The target is a recombinase zinc beta ribbon domain-containing protein. The site comprises a short helix near its C-terminus, the loop leading into that helix, and the end of the chain.

Target sequence: MNATRPSLISGGSLCGRAAAWGRRHMAASTDPYLLRTLLWCGRCDVPMHPHPHCGERTYKCPLGCRKVPLSAEAIEAVTWTAAERRATLSGIAPPFRKSVLEQLLVKVILRANAPDDLRYIWRT

The starting binder is a nanobody (VHH): QVQLQESGGGLVQAGGSLRLSCTTSGFTADLELISWFRQAPGEEREFVGAILKSNGLIDYADSVKGRFTISRDNAKNTFYLQMNSLKTEDTAVYYCAKYVITIRDGTINAQWYWGQGTQVTVSS

Modelled complex:
């Protein structure tokens, strides 16, 4: 029996325009986006971009091929779980997670037909 | 075989300072994360801080930020924990640990290696 995967679609379907003004892209040294440089749009074959949306971190295809923002927290959680299983990880403090993923992964591909379907390209 | 040896523990007055050393041996790995943990009697082992060997990224537990500093001497393959402004609640056995990832022919091996621990006792 498969464990239920969390939804990768952001829950912020409608938000006030003023609610988004307080969010800004973090400086690189404290970058909250775990998959910056790693996450790719499978439809357009380009890197996905961090995109704050309604107080939530999301990833967005820069070519606009997807209508619904994709939850960064959800994508990052399932990717970390996949890495934990792939490499039997344990006890890694959050600030080191990006470096671990960069060592383990070439990229993460968001498949064209399923917004919650990820393909991991592991380093060999 | 990976080996870790802690040294520098002892008895010190509150407000004092102590420097722990961790000398490690081993061969080439794709990722090495050198960490300090501590365990007081009757408590769970607690993260203190860590340094990622490849890029020097350092993180500390909130309870020790500003008082403890991690540094390294690459020539001696030695990592240090400088502990300043010590408090009685810092009393614990301190462990040096190393997380190692090795990738060979598509096979990933990742595991923690632990030292024996060194006692630090802070008296009032």
């Amino acid at each position: 029996m498969n464990a239920t995967r969390p939804s990768l679609i952001s829950g912020g379907s409608l938000c006030g325009r003023a609610a988004a003004w307080g969010r800004r892209h973090m400086a690189a040294s404290t970058d909250p986006y775990l998959l910056r440089t790693l996450l790719w749009c499978g439809r357009c074959d380009v890197p996905m971009h961090p995109h704050p949306h309604c107080g939530e971190r999301t990833y967005k295809c820069p070519l606009g091929c997807r209508k619904v923002p994709l939850s960064a927290e959800a994508i990052e959680a399932v990717t970390w779980t996949a890495a934990e299983r792939r490499a039997t990880l344990s006890g890694i403090a959050p600030p080191f997670r990006k470096s671990v993923l960069e060592q383990l992964l070439v990229k993460v591909i968001l498949r064209a037909n399923a917004p919650d379907d990820l393909r991991y390209i592991w380093r060999t | 075989q990976v080996q870790l040896q802690e040294s520098g523990g002892g008895l010190v007055q509150a407000g004092g300072s102590l420097r722990l050393s961790c000398t490690t041996s081993g061969f080439t790995a794709d990722l090495e994360l050198i960490s300090w943990f501590r365990q007081a009697p009757g408590e769970e082992r607690e993260f203190v801080g860590a340094i990622l060997k490849s890029n020097g990224l350092i993180d500390y537990a909130d309870s020790v930020k500003g008082r403890f500093t991690i540094s390294r001497d690459n020539a001696k393959n030695t990592f240090y924990l400088q502990m300043n402004s010590l408090k009685t609640e810092d009393t614990a056995v301190y462990y040096c640990a190393k997380y190692v990832i090795t990738i060979r022919d598509g096979t990933i091996n990742a595991q923690w290696y632990w030292g024996q621990g060194t006692q630090v006792t802070v008296s009032s």

Both chains are numbered sequentially, without an antibody numbering scheme. On the target, the helix presents Pro95, Phe96, Ser99, Val100, Gln103 and Leu104, the loop includes Ala87 through Ala93, and the chain ends in Arg123 and Thr124. All structures and binding effects described here are computed, and none has been tested experimentally. Each variant alters the incumbent, meaning the best nanobody design so far.

The first variant, p.Asp30Tyr, replaces a CDR1 aspartate that lies against target Gln103. The predicted effect is negative, and Asp30 stays. The variant cannot be placed reliably on the target, so the contacts do not show whether the added bulk or the lost charge matters.

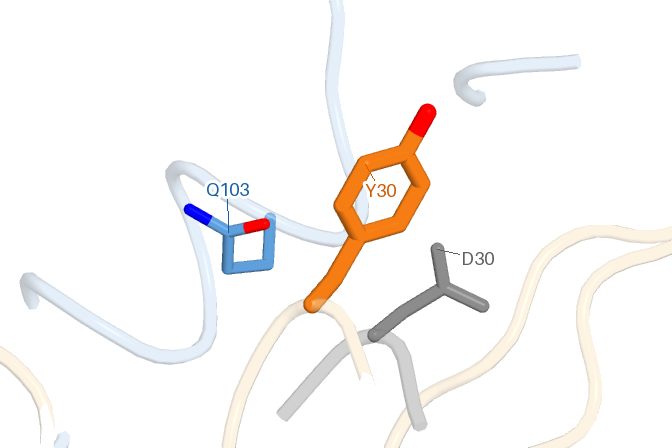
The p.Asp30Tyr replacement beside target Gln103, with the old side chain in gray, the new one in orange and the target in blue. These views use one predicted model apiece and draw its polar contacts as dashes; the text counts only contacts that most of the models share.

In p.Leu33Ile + p.Gly106Ser, the CDR1 leucine rests on target Phe96, while the CDR3 glycine only grazes target Arg86 and Thr124. This variant is predicted to bind better and becomes the incumbent. Ile33 keeps the Phe96 contact and also reaches target Ile92, whereas Ser106 just brushes target Thr124. Nearby packing shifts: binder Leu57 gains target Pro95, binder Tyr99 trades target Leu89 for Thr88, binder Ile101 trades target Leu104 for Val100, and binder Ile103 leaves target Thr124. Isoleucine's branching may fit better between loop and helix, though neither replacement can be credited separately.

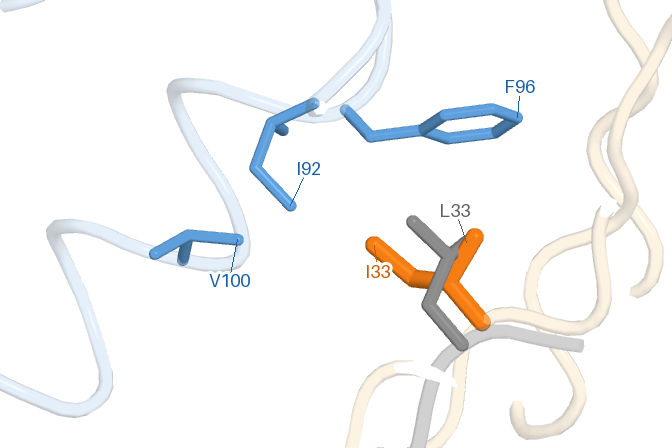
The p.Leu33Ile replacement with target Ile92, Phe96 and Val100.

With p.Ile33Val, the side chain spanning target Ile92 and Phe96 loses one carbon. Predicted affinity decreases, so Ile33 is kept. Valine still meets Phe96 but not Ile92, and binder Tyr99 no longer packs against target Thr88. Since valine shares isoleucine's beta branch and leucine shares its size, the position appears to need both features.

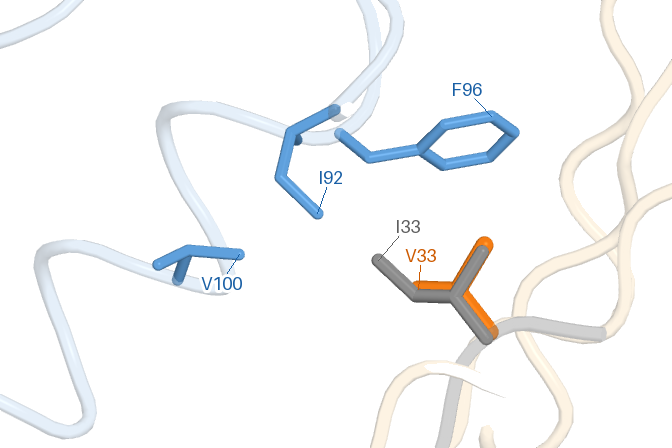
The p.Ile33Val replacement with target Ile92, Phe96 and Val100.

The variant p.Ala50Val + p.Tyr99Trp enlarges two residues. Ala50 in CDR2 touches target Phe96, and Tyr99 in CDR3 lies against target Thr88 and Ile92 while hydrogen bonding to the Thr88 backbone. The pair is expected to reduce affinity sharply and is dropped. No dependable binding arrangement emerges. Crowding at either position is plausible, but this variant cannot tell them apart.

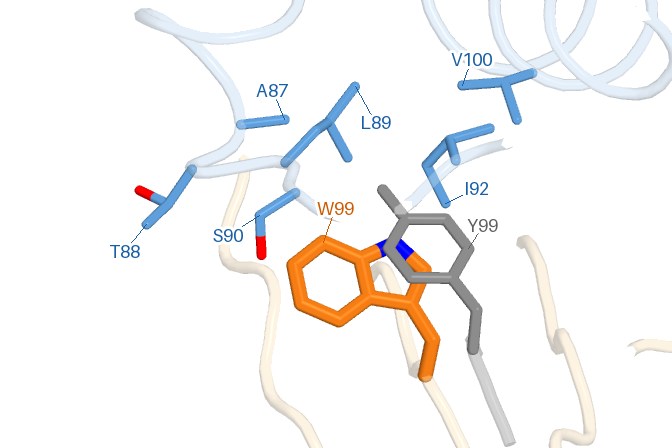
The p.Tyr99Trp replacement near target Ala87 through Ser90, Ile92 and Val100.

In CDR3, p.Ile103His replaces an isoleucine that makes only glancing contact with target Gln103. The predicted effect is positive, and His103 joins the incumbent. The histidine hydrogen bonds to the backbone and side chain of target Gln103 and leans on target Arg123, which binder Ile108 now contacts too. This polar edge of the site probably suits an imidazole ring, which can donate and accept hydrogen bonds as an aliphatic side chain cannot.

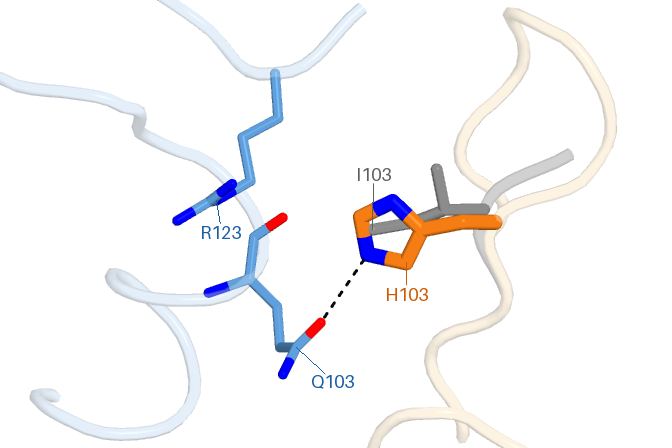
The p.Ile103His replacement with target Gln103 and Arg123.

On its own, p.Ala50Val adds two methyl groups to the alanine facing target Phe96. The variant is predicted to bind far worse, and Ala50 remains. The model finds no convincing placement for it, which suggests that the phenyl ring leaves little room for a branched neighbor. Valine could therefore account for the earlier paired result, leaving the effect of tryptophan at binder position 99 unresolved.

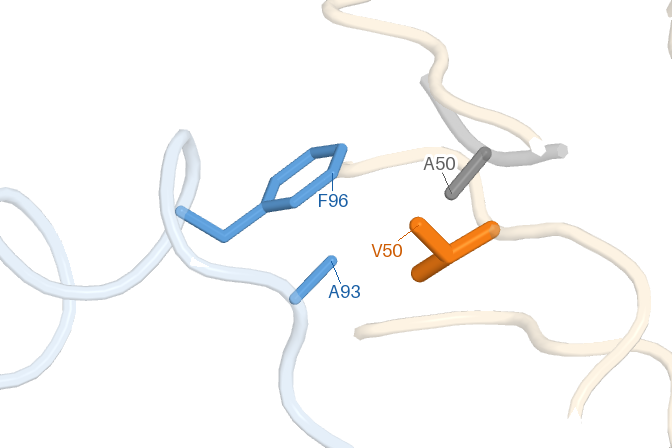
The p.Ala50Val replacement with target Ala93 and Phe96.

Next, p.Val100Ser + p.His103Ile changes a CDR3 valine with no persistent target contact, along with the histidine that engages target Gln103 and Arg123. Predicted affinity decreases greatly, and neither is adopted. Ile103 sits against target Gln103 and Leu104 without hydrogen bonding. Binder Ile108 gains target Arg86 and Ala87, but binder Ile33 loses target Ile92, binder Leu57 loses target Pro95, and binder Tyr99 loses its bond to target Thr88. Removing the histidine likely contributes, and the serine may also alter how CDR3 is supported.

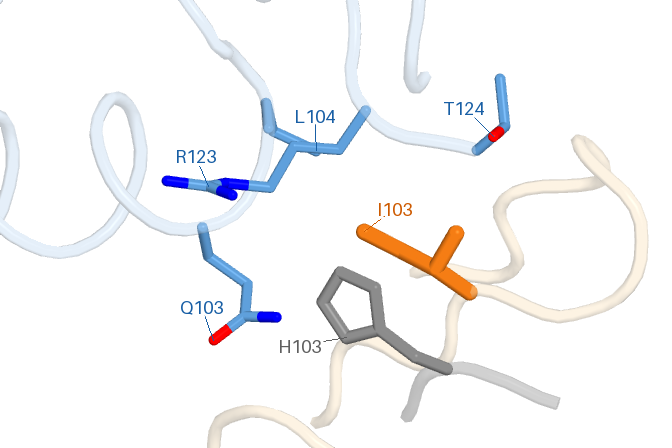
The p.His103Ile replacement with target Gln103, Leu104, Arg123 and Thr124.

Both parts of p.Leu52Trp + p.Asp59Val fall in CDR2, where the leucine contacts target Phe96 and the aspartate contacts target Pro95 and Phe96. The predicted effect is strongly negative, so the incumbent stands. The modeled complex is too uncertain to supply new contacts. An indole may overfill the space around Phe96, or valine may fit poorly at the start of the helix.

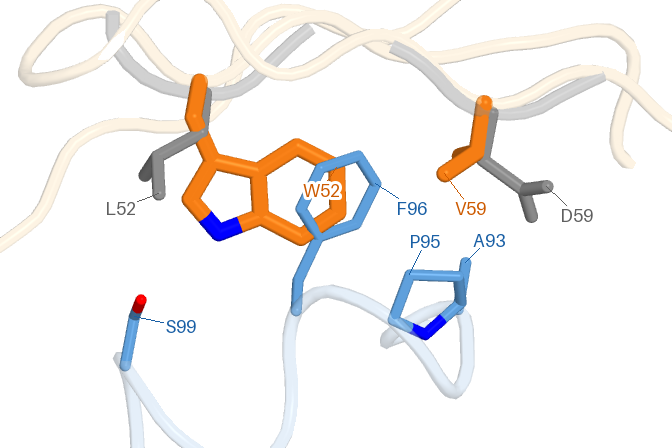
The p.Leu52Trp + p.Asp59Val variant overlaid on the incumbent's pose, with target Ala93, Pro95, Phe96 and Ser99.

The replacement p.Ile108Val shortens a CDR3 residue lying against target Leu104 and Arg123. Predicted affinity is essentially unchanged, and Ile108 is retained. Valine touches target Thr124 instead, so the end of the target chain may offer alternative packing of similar value.

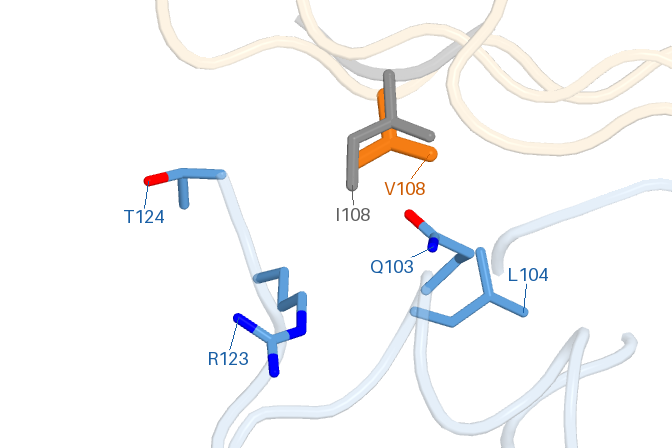
The p.Ile108Val replacement with target Gln103, Leu104, Arg123 and Thr124.

At the same position, p.Ile108Leu moves the branch point of the side chain that meets target Leu104 and Arg123. The predicted effect is about neutral, and the incumbent keeps isoleucine. Leucine holds Leu104 but gives up Arg123. Together with valine, it suggests that exact aliphatic shape matters less here than at binder position 33.

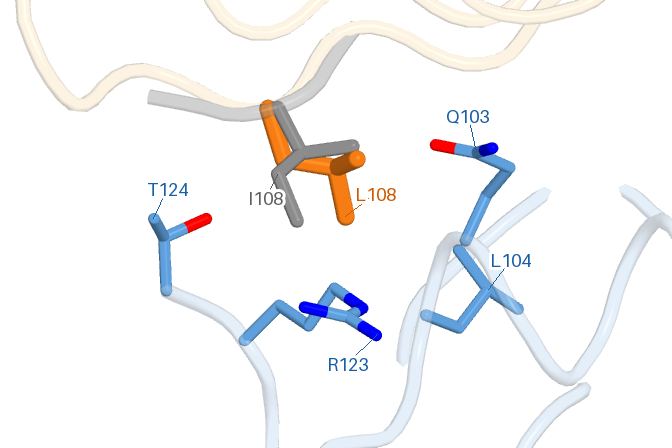
The p.Ile108Leu replacement with target Gln103, Leu104, Arg123 and Thr124.

In p.Tyr99Asn + p.Ser106Tyr, the outgoing tyrosine bonds to the target Thr88 backbone and now packs against target Thr88, Ile92 and Val100, while the serine skims target Thr124. The variant is predicted to bind much worse and is set aside. It has no well-defined position on the target. Asparagine is probably too short and polar to stand in for the ring, although new bulk at binder position 106 could also interfere.

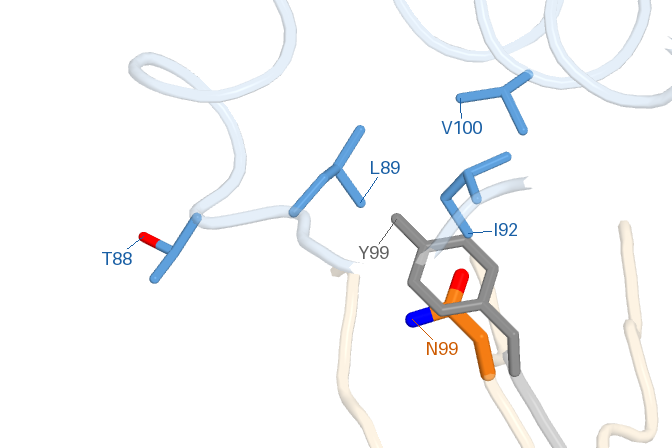
The p.Tyr99Asn replacement with target Thr88, Leu89, Ile92 and Val100.

The pair p.Ala50Gly + p.Ile101Thr trims the alanine beside target Phe96 and a CDR3 isoleucine resting on target Val100 and Gln103. It is expected to reduce affinity and is not carried forward. Glycine scarcely reaches Phe96, and threonine keeps only Gln103. Binder Ile33 also loses target Ile92, and binder Asp59 loses target Phe96. Both replacements thin the hydrophobic packing, which may explain the result, but their shares are unknown.

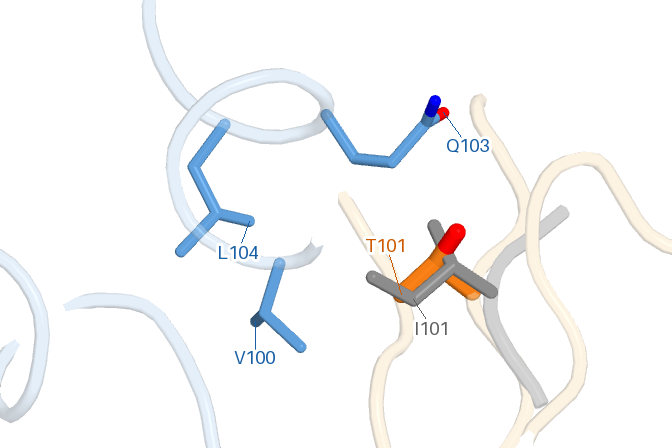
The p.Ile101Thr replacement with target Val100, Gln103 and Leu104.

With p.Leu31Asp + p.Ala50Ser, polar groups replace the CDR1 leucine that covers target Ser99, Val100 and Gln103 and the alanine next to target Phe96. Predicted affinity decreases steeply, and both original residues stay. No trustworthy complex is obtained. Burying a carboxylate or a hydroxyl against this largely nonpolar helix face would likely cost hydration with little in return.

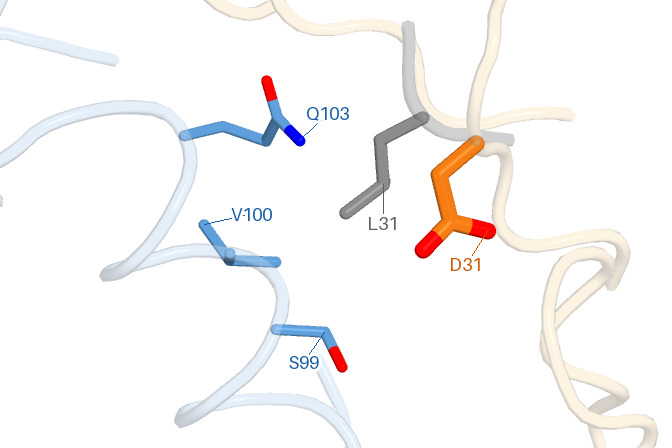
The p.Leu31Asp replacement overlaid on the incumbent's pose, with target Ser99, Val100 and Gln103.

The single replacement p.Tyr99His puts a smaller ring where tyrosine contacts target Thr88, Ile92 and Val100. Its predicted effect is strongly negative, and Tyr99 is kept. Histidine preserves the hydrogen bond to the Thr88 backbone and the Ile92 contact, but not the packing against Thr88 and Val100. Binder Ile33 and Ile101 also lose target Ile92 and Val100, respectively. The hydrogen bond alone thus seems insufficient, and tyrosine's larger, less polar ring probably helps seat its neighbors.

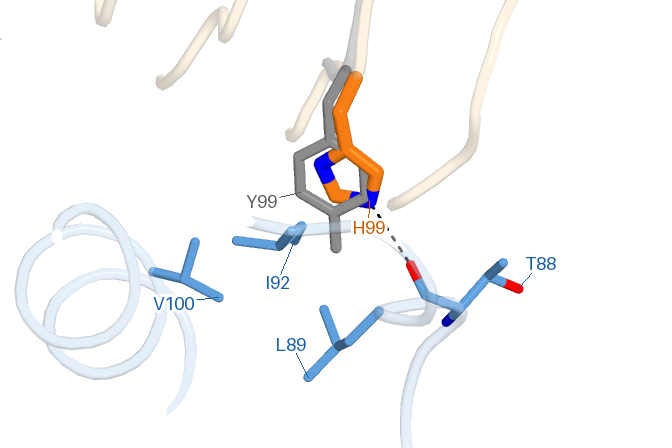
The p.Tyr99His replacement with target Thr88, Leu89, Ile92 and Val100.

In p.Leu52Asp + p.Tyr99Asp, aspartates replace the leucine on target Phe96 and the tyrosine bridging target Thr88, Ile92 and Val100. This is expected to reduce affinity greatly, and the incumbent is unchanged. The model cannot settle on a bound orientation. Both positions exchange nonpolar surface for a short, charged group, a likely mismatch with their hydrophobic partners.

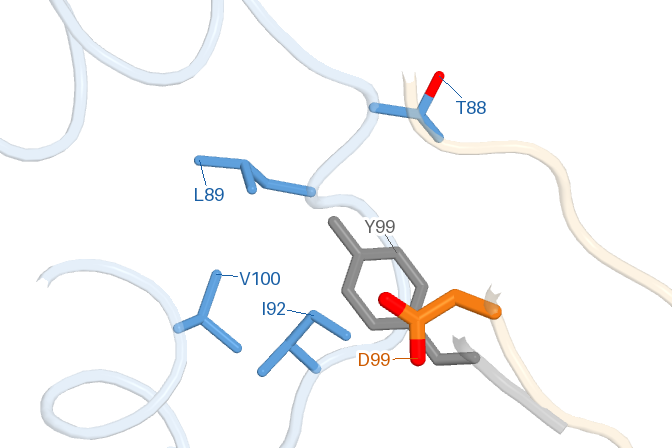
The p.Tyr99Asp replacement overlaid on the incumbent's pose, with target Thr88, Leu89, Ile92 and Val100.

The variant p.Ile33Leu + p.His103Ile restores two starting residues, replacing the isoleucine on target Ile92 and Phe96 and the histidine on target Gln103 and Arg123. It is predicted to bind far worse and is not adopted. Leu33 reaches only Phe96, and Ile103 rests on target Thr124 without the histidine's hydrogen bonds. Binder Tyr99 loses its bond and packing to target Thr88, and binder Leu57 loses target Pro95. A new backbone hydrogen bond from binder Ser106 to target Arg86, and packing of binder Ile108 on target Arg86 and Ala87, apparently do not compensate. Ser106 alone therefore seems unable to sustain the incumbent's advantage.

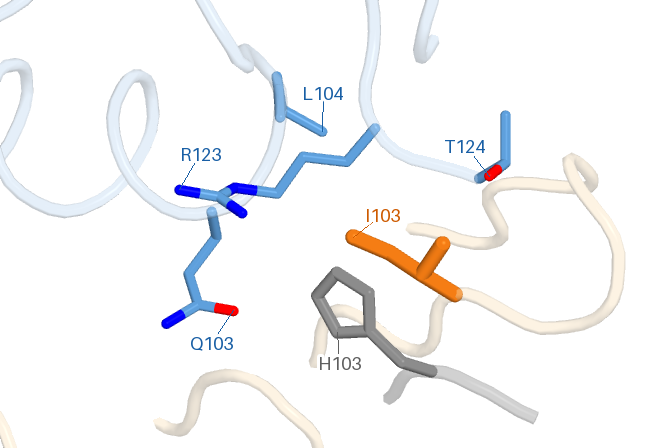
The p.His103Ile replacement among target Gln103, Leu104, Arg123 and Thr124.

The best design overall is p.Leu33Ile + p.Ile103His + p.Gly106Ser, which has a confidently modeled interface and is predicted to bind far better than the starting nanobody.

Its sequence is: QVQLQESGGGLVQAGGSLRLSCTTSGFTADLEIISWFRQAPGEEREFVGAILKSNGLIDYADSVKGRFTISRDNAKNTFYLQMNSLKTEDTAVYYCAKYVITHRDSTINAQWYWGQGTQVTVSS

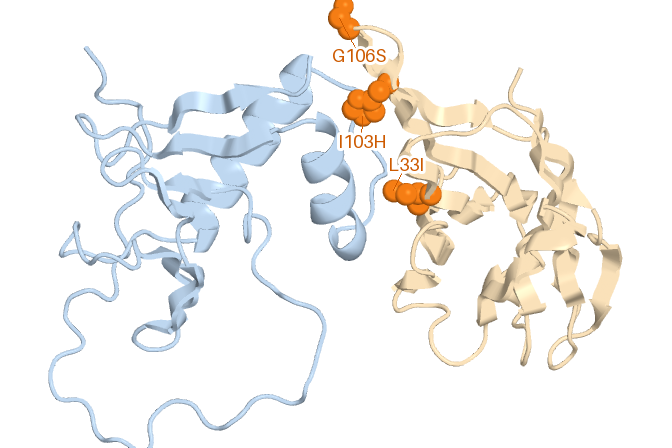
The whole final complex, with the target in pale blue, the binder in pale orange and the side chains that differ from the start as orange spheres.

The predictions favor a close, mostly nonpolar fit around target Ile92, Phe96 and Val100. On the binder, that means isoleucine at 33, a small alanine at 50, and tyrosine at 99 to combine ring packing with a hydrogen bond to the target loop. Binder Leu31, Leu52, Asp59 and Ile101 also appear worth keeping, though that evidence comes only from paired replacements. Binder Phe47, Leu57 and Trp112 add contacts but are never varied.

At the polar edge, the predictions favor histidine at binder position 103, hydrogen bonded to target Gln103. Binder position 108 accepts isoleucine, leucine or valine, and the contribution of Ser106 remains uncertain. The models argue against tyrosine at binder position 30, valine at 33 or 50 and histidine at 99, and, more tentatively, against charged or small polar side chains facing the hydrophobic center of the site.